# Questions at the Interface: A Nanobody on a Chagasin-Domain Protein

The surface covered here is a patch of strands edged by loops. Its middle is largely nonpolar, with an exposed phenylalanine on one loop, while lysines, an arginine and a glutamate sit around it. The target is a proteinase inhibitor I42 chagasin domain-containing protein from Acetobacteraceae, and the binder is a nanobody. All structures and binding effects below come from a structure prediction model, not from laboratory measurement.

Target sequence: MKKLIVFLAIMIPNIAFADDGAITSKVNDTFNFELKSNPSTGYGWMIKKIPDNVVLFSMSYIPSKDCENGMAGCGGVERFYFKSIKAGSGKIELKYGRAFESLPKESTFKYVNVTK

Starting nanobody sequence: QVQLVESGGGLVQTGDSLRLSCAASGRGGFIYIMGWFRQAPGKERELVAAIRWSAGGAYYADFAKGRFTISRDNAKNMLYLRMSSLKPEDTAVYYCAAIPLIGLSSDYDDDYYWGQGTQVTVSS

Structure prediction before any mutation:
Amino acid sequence: MKKLIVFLAIMIPNIAFADDGAITSKVNDTFNFELKSNPSTGYGWMIKKIPDNVVLFSMSYIPSKDCENGMAGCGGVERFYFKSIKAGSGKIELKYGRAFESLPKESTFKYVNVTK
Amino acid sequence: QVQLVESGGGLVQTGDSLRLSCAASGRGGFIYIMGWFRQAPGKERELVAAIRWSAGGAYYADFAKGRFTISRDNAKNMLYLRMSSLKPEDTAVYYCAAIPLIGLSSDYDDDYYWGQGTQVTVSS
């Protein structure tokens, strides 16, 4: 019996599974993300732009575990809760600063892909 | 559209306390940040205090630290400023301000909302 060896040139899809900004969601599902913050300085995350495929419905501040142990001057994270309302791709633009003051030029982006 | 209505201003004496209130209403939804500003005659409007939606997000101008307390009731869409140990230099019109995140599905530029102001006068 002859064994046929077939060499297939498989194009491996270049899927970057980076944890650095891409969020995948389905229409009507919710998602959240966290950003480091220390509000004791008067600073916090300001949302400058939200794409039309998602809606912000809540936010919270979660102190770091070290703050729960009574450490002074520690920070935490701000958590933002979104609902996906339309399929498509978009980006949420945030800046770290104080409200009612000039914001820095640098932005942080959270990329969102919403599927049906 | 957010409407802001201040109340609680008045004439008080040096050393008195006073509590300002601001009621937010309208097709607002989520009001991300609220704050108090003041403007004395002939001076520029200046920040007194600001507070974020989430806990731990309050901060104060130097002149307000230790004397003034900002707070908010998110369920009622109310903002408060408790002012204690008032001085004649605290005499000003006090304004409520807000940055809402209502319907921000597109570019959002200068959407600060302002109240009409409430007068605080501190006599010696």

Residues are numbered sequentially along each chain, not by an antibody scheme. In the starting design, several binder residues, among them I33, F37, A50, A97, I99 and Y112, gather around the target's F100. Binder F30, Y32 and W53 lie over the target's M59, and binder R52 pairs with the target's E78. The starting design is the first working design, and each variant is compared with the working design of its moment.

## CDR3 and the F100 patch

Q: Label the I33->P/A97->Q/L101->F variant as gain, loss, or neutral with respect to binding.

A: Loss, and a large one by prediction; the working design stays. I33 in CDR1 packs against the target's M46, A99 and F100, A97 in CDR3 touches F100, and L101 in CDR3 sits on L56. With all three changed, the model finds no placement it trusts, so the new contacts cannot be read. Polar glutamine facing F100 is one plausible problem, but the three substitutions are not separated.

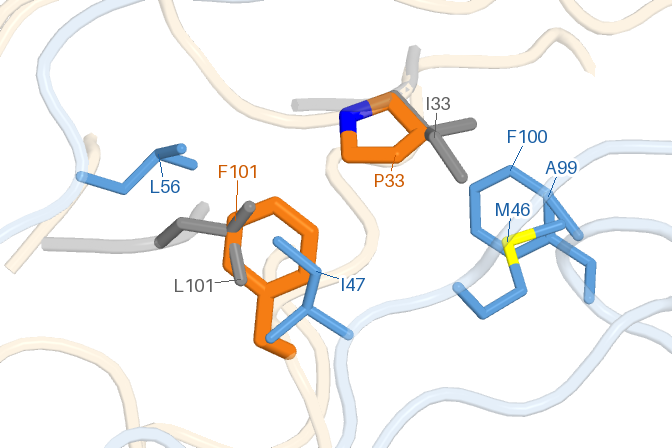
I33->P and L101->F laid onto the earlier design's pose, near target M46, I47, L56, A99 and F100, with old side chains gray, new ones orange and target residues blue. These views use one predicted model apiece and draw its polar contacts as dashes; only those that persist from model to model count as bonds in the text.

Q: Weaker or stronger: the binder with L104->V/D107->W/Y112->W?

A: Weaker, the model predicts, so the working design is kept. These CDR3 residues span the loop: L104 rests on the target's I50, D107 lies against K49, and Y112 packs on F100. The variant has no reliable pose. Tryptophan at 107 removes a negative charge from beside a lysine, which may contribute, though any of the three could be responsible.

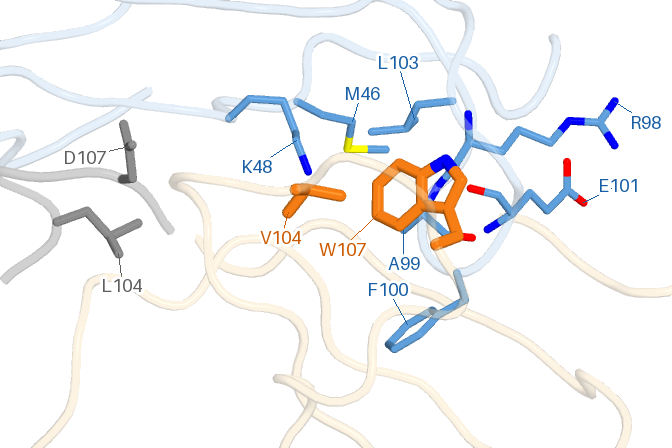
D107->W and L104->V laid onto the earlier design's pose, near target M46, K48, R98, A99, F100, E101 and L103.

## CDR1 and CDR2 across the strands

Q: Is the Y32->R/Y59->L variant worse at binding than the running best?

A: Yes, it is predicted to be worse, and the working design does not change. In CDR1, the side chain of Y32 hydrogen-bonds to the backbone of the target's W45 and packs on M46 and M59. In CDR2, Y59 packs on the target's G42 and R98. The variant's pose is too uncertain to show what replaces these contacts. A charged arginine is probably a poor match for the two methionines, but the leucine may matter as well.

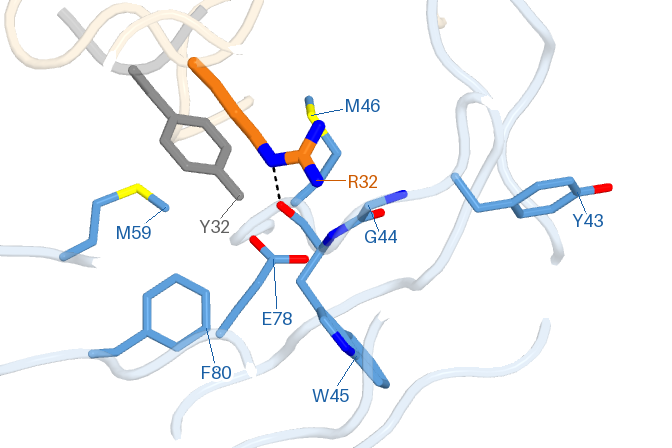
Y32->R, with target Y43, G44, W45, M46, M59, E78 and F80.

Q: Will the target be bound less tightly after A97->E/L104->I?

A: Yes, less tightly, according to the prediction; neither substitution is carried forward. A97 is a small residue against the target's F100, and L104 packs on I50. No dependable pose emerges. Glutamate would bring a negative charge to an aromatic, nonpolar spot, a likely handicap, while leucine to isoleucine is a gentler change. The pair still cannot be split.

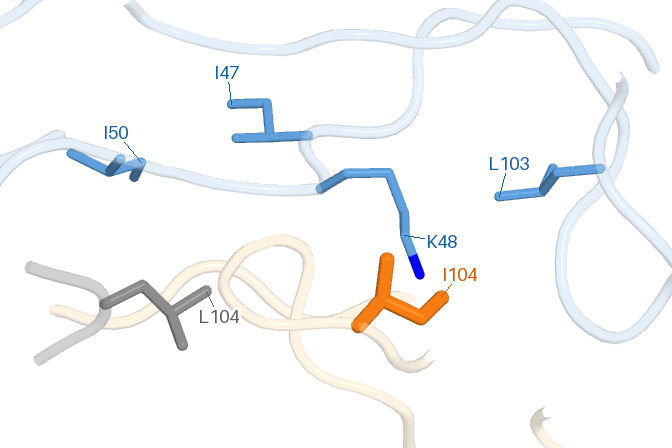
L104->I laid onto the earlier design's pose, near target I47, K48, I50 and L103.

Q: Label the F30->M/M34->W variant as gain, loss, or neutral with respect to binding.

A: Neutral: predicted binding is about the same, and the working design stays. Both residues are in CDR1. F30 packs on the target's L56, S58 and M59, whereas M30 keeps only L56. Position 34 makes just a glancing contact with F100 before and after. Methionine is still nonpolar, which may be why the smaller footprint is tolerated.

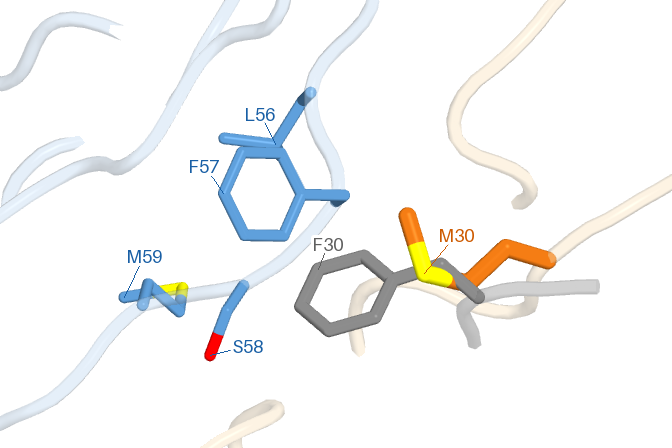
F30->M, with target L56, F57, S58 and M59.

Q: Weaker or stronger: the binder with Y108->F/Y112->S?

A: Neither; the two are predicted to be about equal, and the working design stands. In CDR3, Y108 only grazes the target's K48, but F108 packs on F100 and E101. Y112 gives up its packing on F100, and S112 finds no lasting partner. Elsewhere, binder L101 gains contacts with the target's M46 and M59 and a backbone-to-backbone hydrogen bond with I47. F30 loses M59, and Y32 loses M46 and its bond to W45. Gains and losses may roughly cancel.

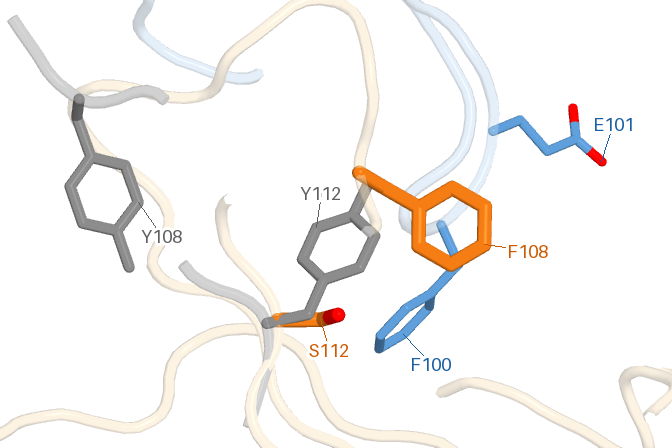
Y108->F and Y112->S, with the old binder laid onto the new pose, near target F100 and E101.

Q: Is the G35->F/Y59->L variant worse at binding than the running best?

A: Yes, far worse in the model's estimate, so the working design remains. G35, in CDR1, lies close to the target's F100 with hardly any contact, and Y59 packs on G42 and R98. The variant has no credible pose. Phenylalanine adds much bulk where glycine has no side chain, a probable source of trouble, but Y59->L comes with it.

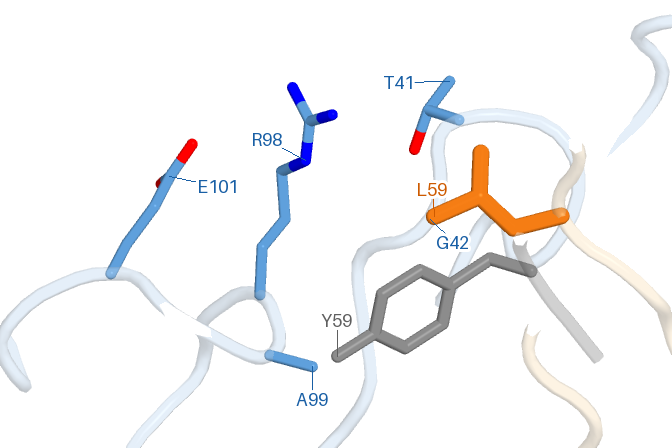
Y59->L, with target T41, G42, R98, A99 and E101.

Q: Will the target be bound less tightly after Y32->F/S54->F?

A: No, about equally tightly by prediction, and the working design is retained. F32 still packs on the target's M46 and M59 and adds I47, but the hydrogen bond to the W45 backbone is gone. In CDR2, S54 packs on the target's S60, while F54 packs on M59 instead. Added aromatic surface may make up for the missing hydrogen bond.

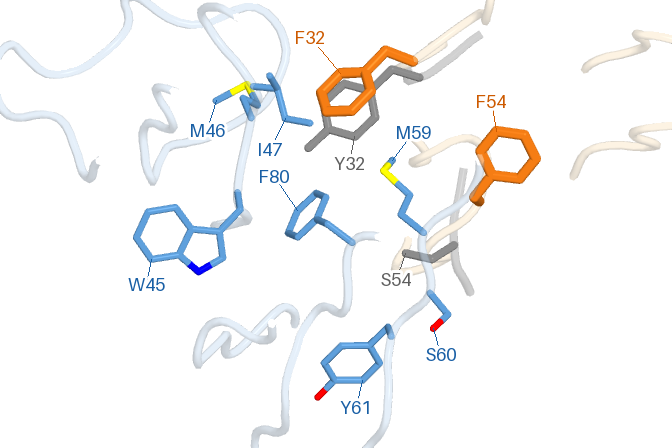
Y32->F and S54->F, with target W45, M46, I47, M59, S60, Y61 and F80.

Q: Label the Y32->F/R52->A variant as gain, loss, or neutral with respect to binding.

A: Loss, the model predicts, and the working design is unchanged. R52, in CDR2, packs on the target's G44, hydrogen-bonds to the backbone of W45 and forms a salt bridge with E78. Y32 also bonds to W45. No trustworthy pose shows what remains. Alanine is probably too small to replace what arginine provides, although Y32->F may share the blame.

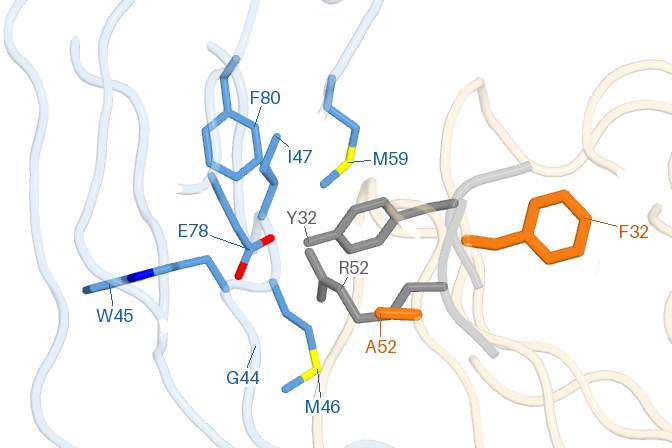
Y32->F and R52->A, with target G44, W45, M46, I47, M59, E78 and F80.

Q: Weaker or stronger: the binder with F30->P/S54->L?

A: Weaker, as predicted, so the working design holds. F30 packs on the target's L56, S58 and M59, but P30 keeps no steady contact. L54 leaves the target's S60 for M59, and binder I102 gains I50. These additions seem not to repay the nonpolar contact lost at position 30, though the pair is tested only together.

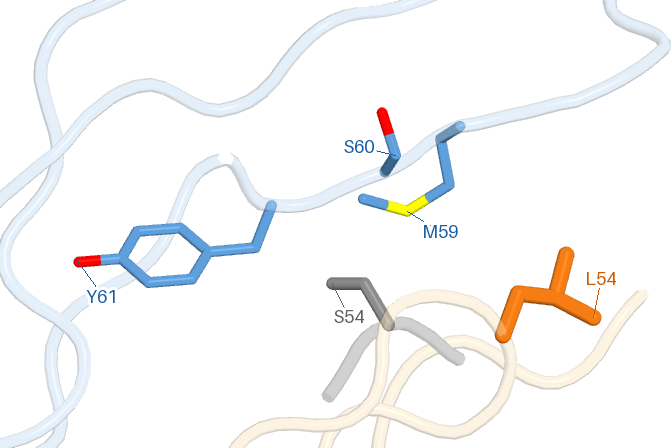
S54->L, with target M59, S60 and Y61.

## CDR2 beside P39 and Y61

Q: Is the R52->L/G57->I variant worse at binding than the running best?

A: No, it is predicted to be far better, and both substitutions enter the working design. The salt bridge from R52 to the target's E78 disappears, along with its contacts to G44 and W45. L52 instead packs on the target's P39 and Y61, and I57, replacing a glycine that merely brushes P39, packs on P39, S40 and Y61. Binder A55 also reaches Y61, and Y32 now hydrogen-bonds to E78. Some contacts go: F30 with M59, I33 with M46, and A50 with F100. The likely benefit is nonpolar side chains meeting proline and tyrosine, but the two substitutions' shares are unknown.

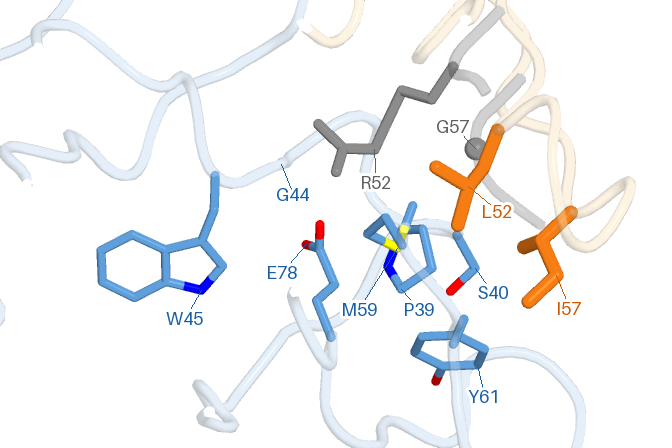
R52->L and G57->I, with target P39, S40, G44, W45, M59, Y61 and E78.

Q: Will the target be bound less tightly after Y32->F/D107->N?

A: Yes, less tightly in the prediction; the working design keeps Y32 and D107. Y32 now packs on the target's G44, W45, M46, M59 and E78, with hydrogen bonds to the W45 backbone and to E78. F32 keeps only G44, W45 and M46. D107 just skims the target's K48, and N107 has no stable contact. F30 regains L56 and S58, while L52 loses Y61. The two lost hydrogen bonds may be part of the cost, but D107->N is not ruled out.

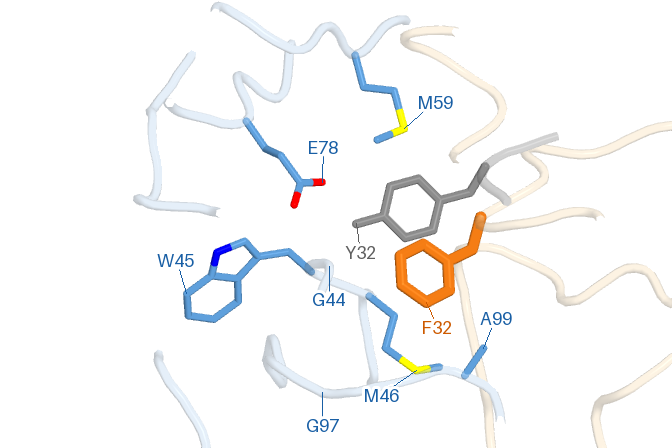
Y32->F, with target G44, W45, M46, M59, E78, G97 and A99.

Q: Label the G35->L/Y108->E variant as gain, loss, or neutral with respect to binding.

A: Loss by prediction, leaving the working design as it is. The changed residues' own contacts scarcely differ: position 35 still grazes the target's F100, and position 108 still grazes K48. The differences lie nearby. I33 loses the target's A99 and F100, and Y59 loses its hydrogen bond to R98, though L47 and Y59 gain contact with F100. Leucine's extra bulk at 35 may disturb its neighbor I33, but the contacts do not settle this.

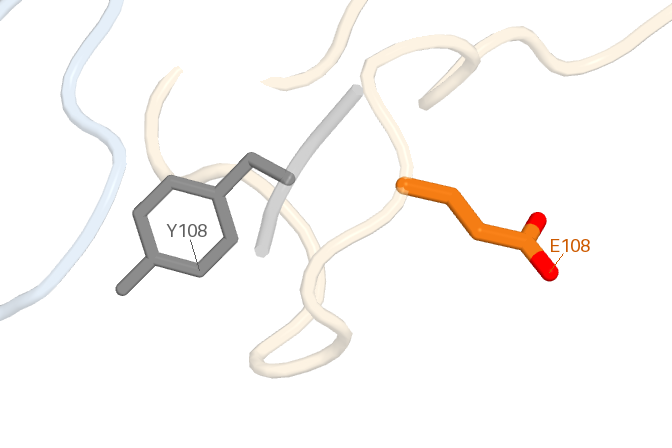
Y108->E, with the old binder laid onto the new pose and no target residue close enough to be drawn.

## CDR2 at the R98 corner

Q: Weaker or stronger: the binder with Y59->R/I99->V?

A: Weaker, and by a wide margin in the prediction, so neither substitution is kept. Y59 packs on the target's S40, T41, G42 and R98 and hydrogen-bonds to R98. R59 keeps only G42 and places a positive charge near the positive R98. In CDR3, I99 packs on the target's M46, A99 and F100, while V99 retains F100 alone. Charge repulsion at R98 is a plausible reason, with the shorter valine a possible second burden.

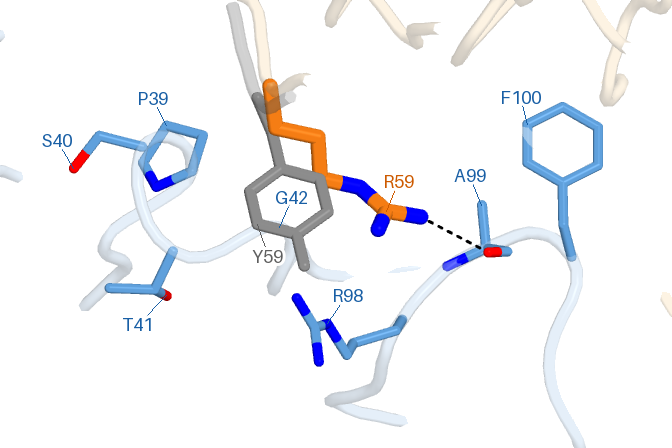
Y59->R, with target P39, S40, T41, G42, R98, A99 and F100.

Q: Is the A55->V/Y59->S variant worse at binding than the running best?

A: Yes, far worse as modelled, and the working design persists. A55 packs on the target's Y61, and Y59 holds the corner formed by S40, T41, G42 and R98. The model gives no pose firm enough to trace new contacts. Serine is probably too small to fill tyrosine's place, but A55->V could also contribute.

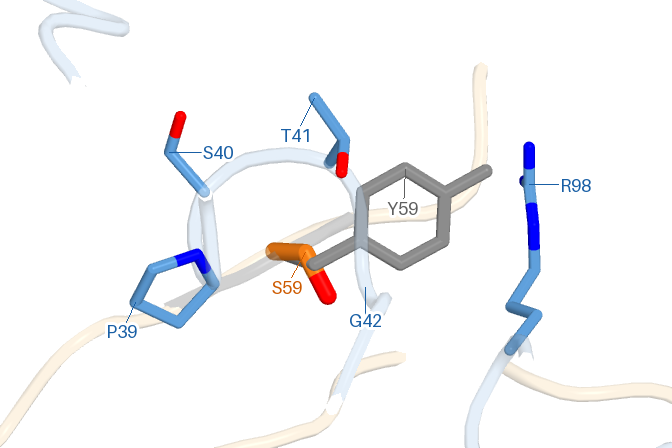
Y59->S laid onto the earlier design's pose, near target P39, S40, T41, G42 and R98.

## The edges of CDR2 and CDR3

Q: Will the target be bound less tightly after S54->Y/G103->R?

A: No, more tightly by prediction, and both substitutions join the working design. S54 only skims the target's M59 and Y61, but Y54 packs on M59, S60, Y61 and E78 and hydrogen-bonds to E78. In CDR3, binder G103 has no steady partner, whereas R103 packs on the target's M46 and L103 and shares a backbone-to-backbone hydrogen bond with I47. The pose shifts too: F30 gains L56 and M59, and L47 gains F100, while I33 loses F100 and L52 loses Y61. Tyrosine probably suits this spot by offering both an aromatic ring and a polar group, though R103 arrives with it.

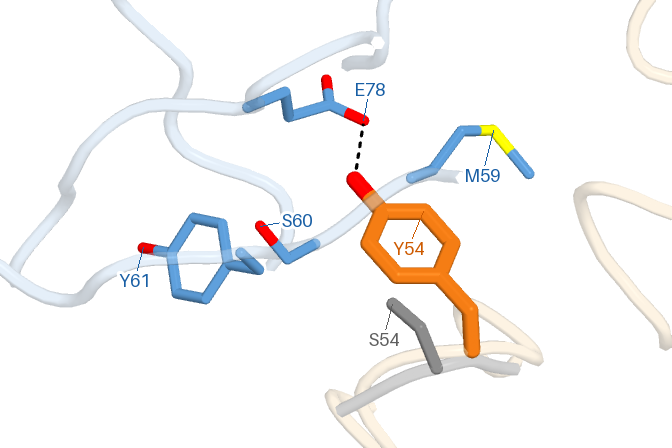
S54->Y, with target M59, S60, Y61 and E78.

Q: Label the Y32->G/Y59->H/S106->D variant as gain, loss, or neutral with respect to binding.

A: Gain, the model predicts, and all three substitutions are adopted. G32 gives up every contact of Y32, including the hydrogen bonds to W45 and E78. H59 keeps the target's T41 and G42, loses F100, and hydrogen-bonds to R98 and the backbone of S40. In CDR3, S106 hydrogen-bonds to the target's K48, while D106 forms salt bridges with K48 and K95. I33 regains M46, and L101 reaches F80. The negative aspartate between two lysines is a likely help, but the trio is not separated.

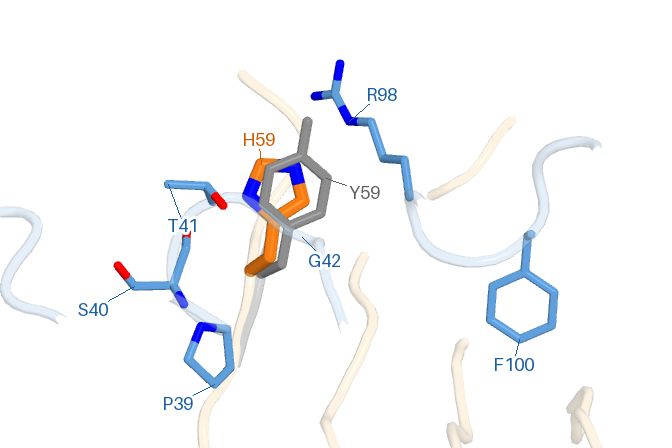
Y59->H, with target P39, S40, T41, G42, R98 and F100.

The last working design is the best overall, predicted to bind far better than the start. It carries Y32->G, R52->L, S54->Y, G57->I, Y59->H, G103->R and S106->D.

Final nanobody sequence: QVQLVESGGGLVQTGDSLRLSCAASGRGGFIGIMGWFRQAPGKERELVAAILWYAGIAHYADFAKGRFTISRDNAKNMLYLRMSSLKPEDTAVYYCAAIPLIRLSDDYDDDYYWGQGTQVTVSS

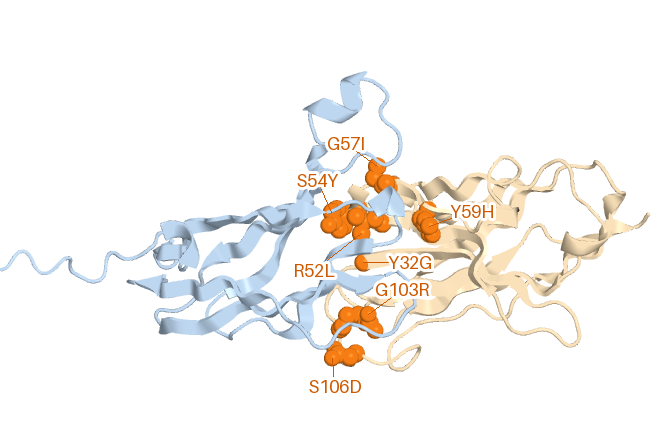
The whole final complex, with the target pale blue, the binder pale orange, and the side chains that differ from the start shown as orange spheres.

## What this target wants from a binder

The predictions favor a nonpolar cluster around the target's F100, built from binder I33, F37, L47, A50, A97, I99, Y108 and Y112. Position 97 seems best left small and uncharged, since glutamine and glutamate both appear in losing variants. Position 35 seems best left as glycine, as phenylalanine and leucine do too. Y112 looks less strict, because serine there is tolerated alongside Y108->F.

Beside the target's P39 and Y61, nonpolar side chains at 52 and 57 are favored, as a pair. Position 30 also favors a nonpolar side chain: methionine passes, while proline appears in a loss. At 54, tyrosine, which meets M59 and E78, appears in a gain, phenylalanine in a neutral result and leucine in a loss.

Position 59 favors an aromatic ring that can also hydrogen-bond near R98. Tyrosine serves and histidine comes with a gain, whereas leucine, serine and positively charged arginine all accompany losses. Near K48 and K95, negative charge is favored at 106, and replacing D107 is best avoided on present evidence. Position 32 is less clear: its tyrosine makes many contacts, yet glycine is accepted when H59 and D106 arrive with it.

Most of these substitutions are tested in groups, so each lesson is a lead to test singly, not a settled rule.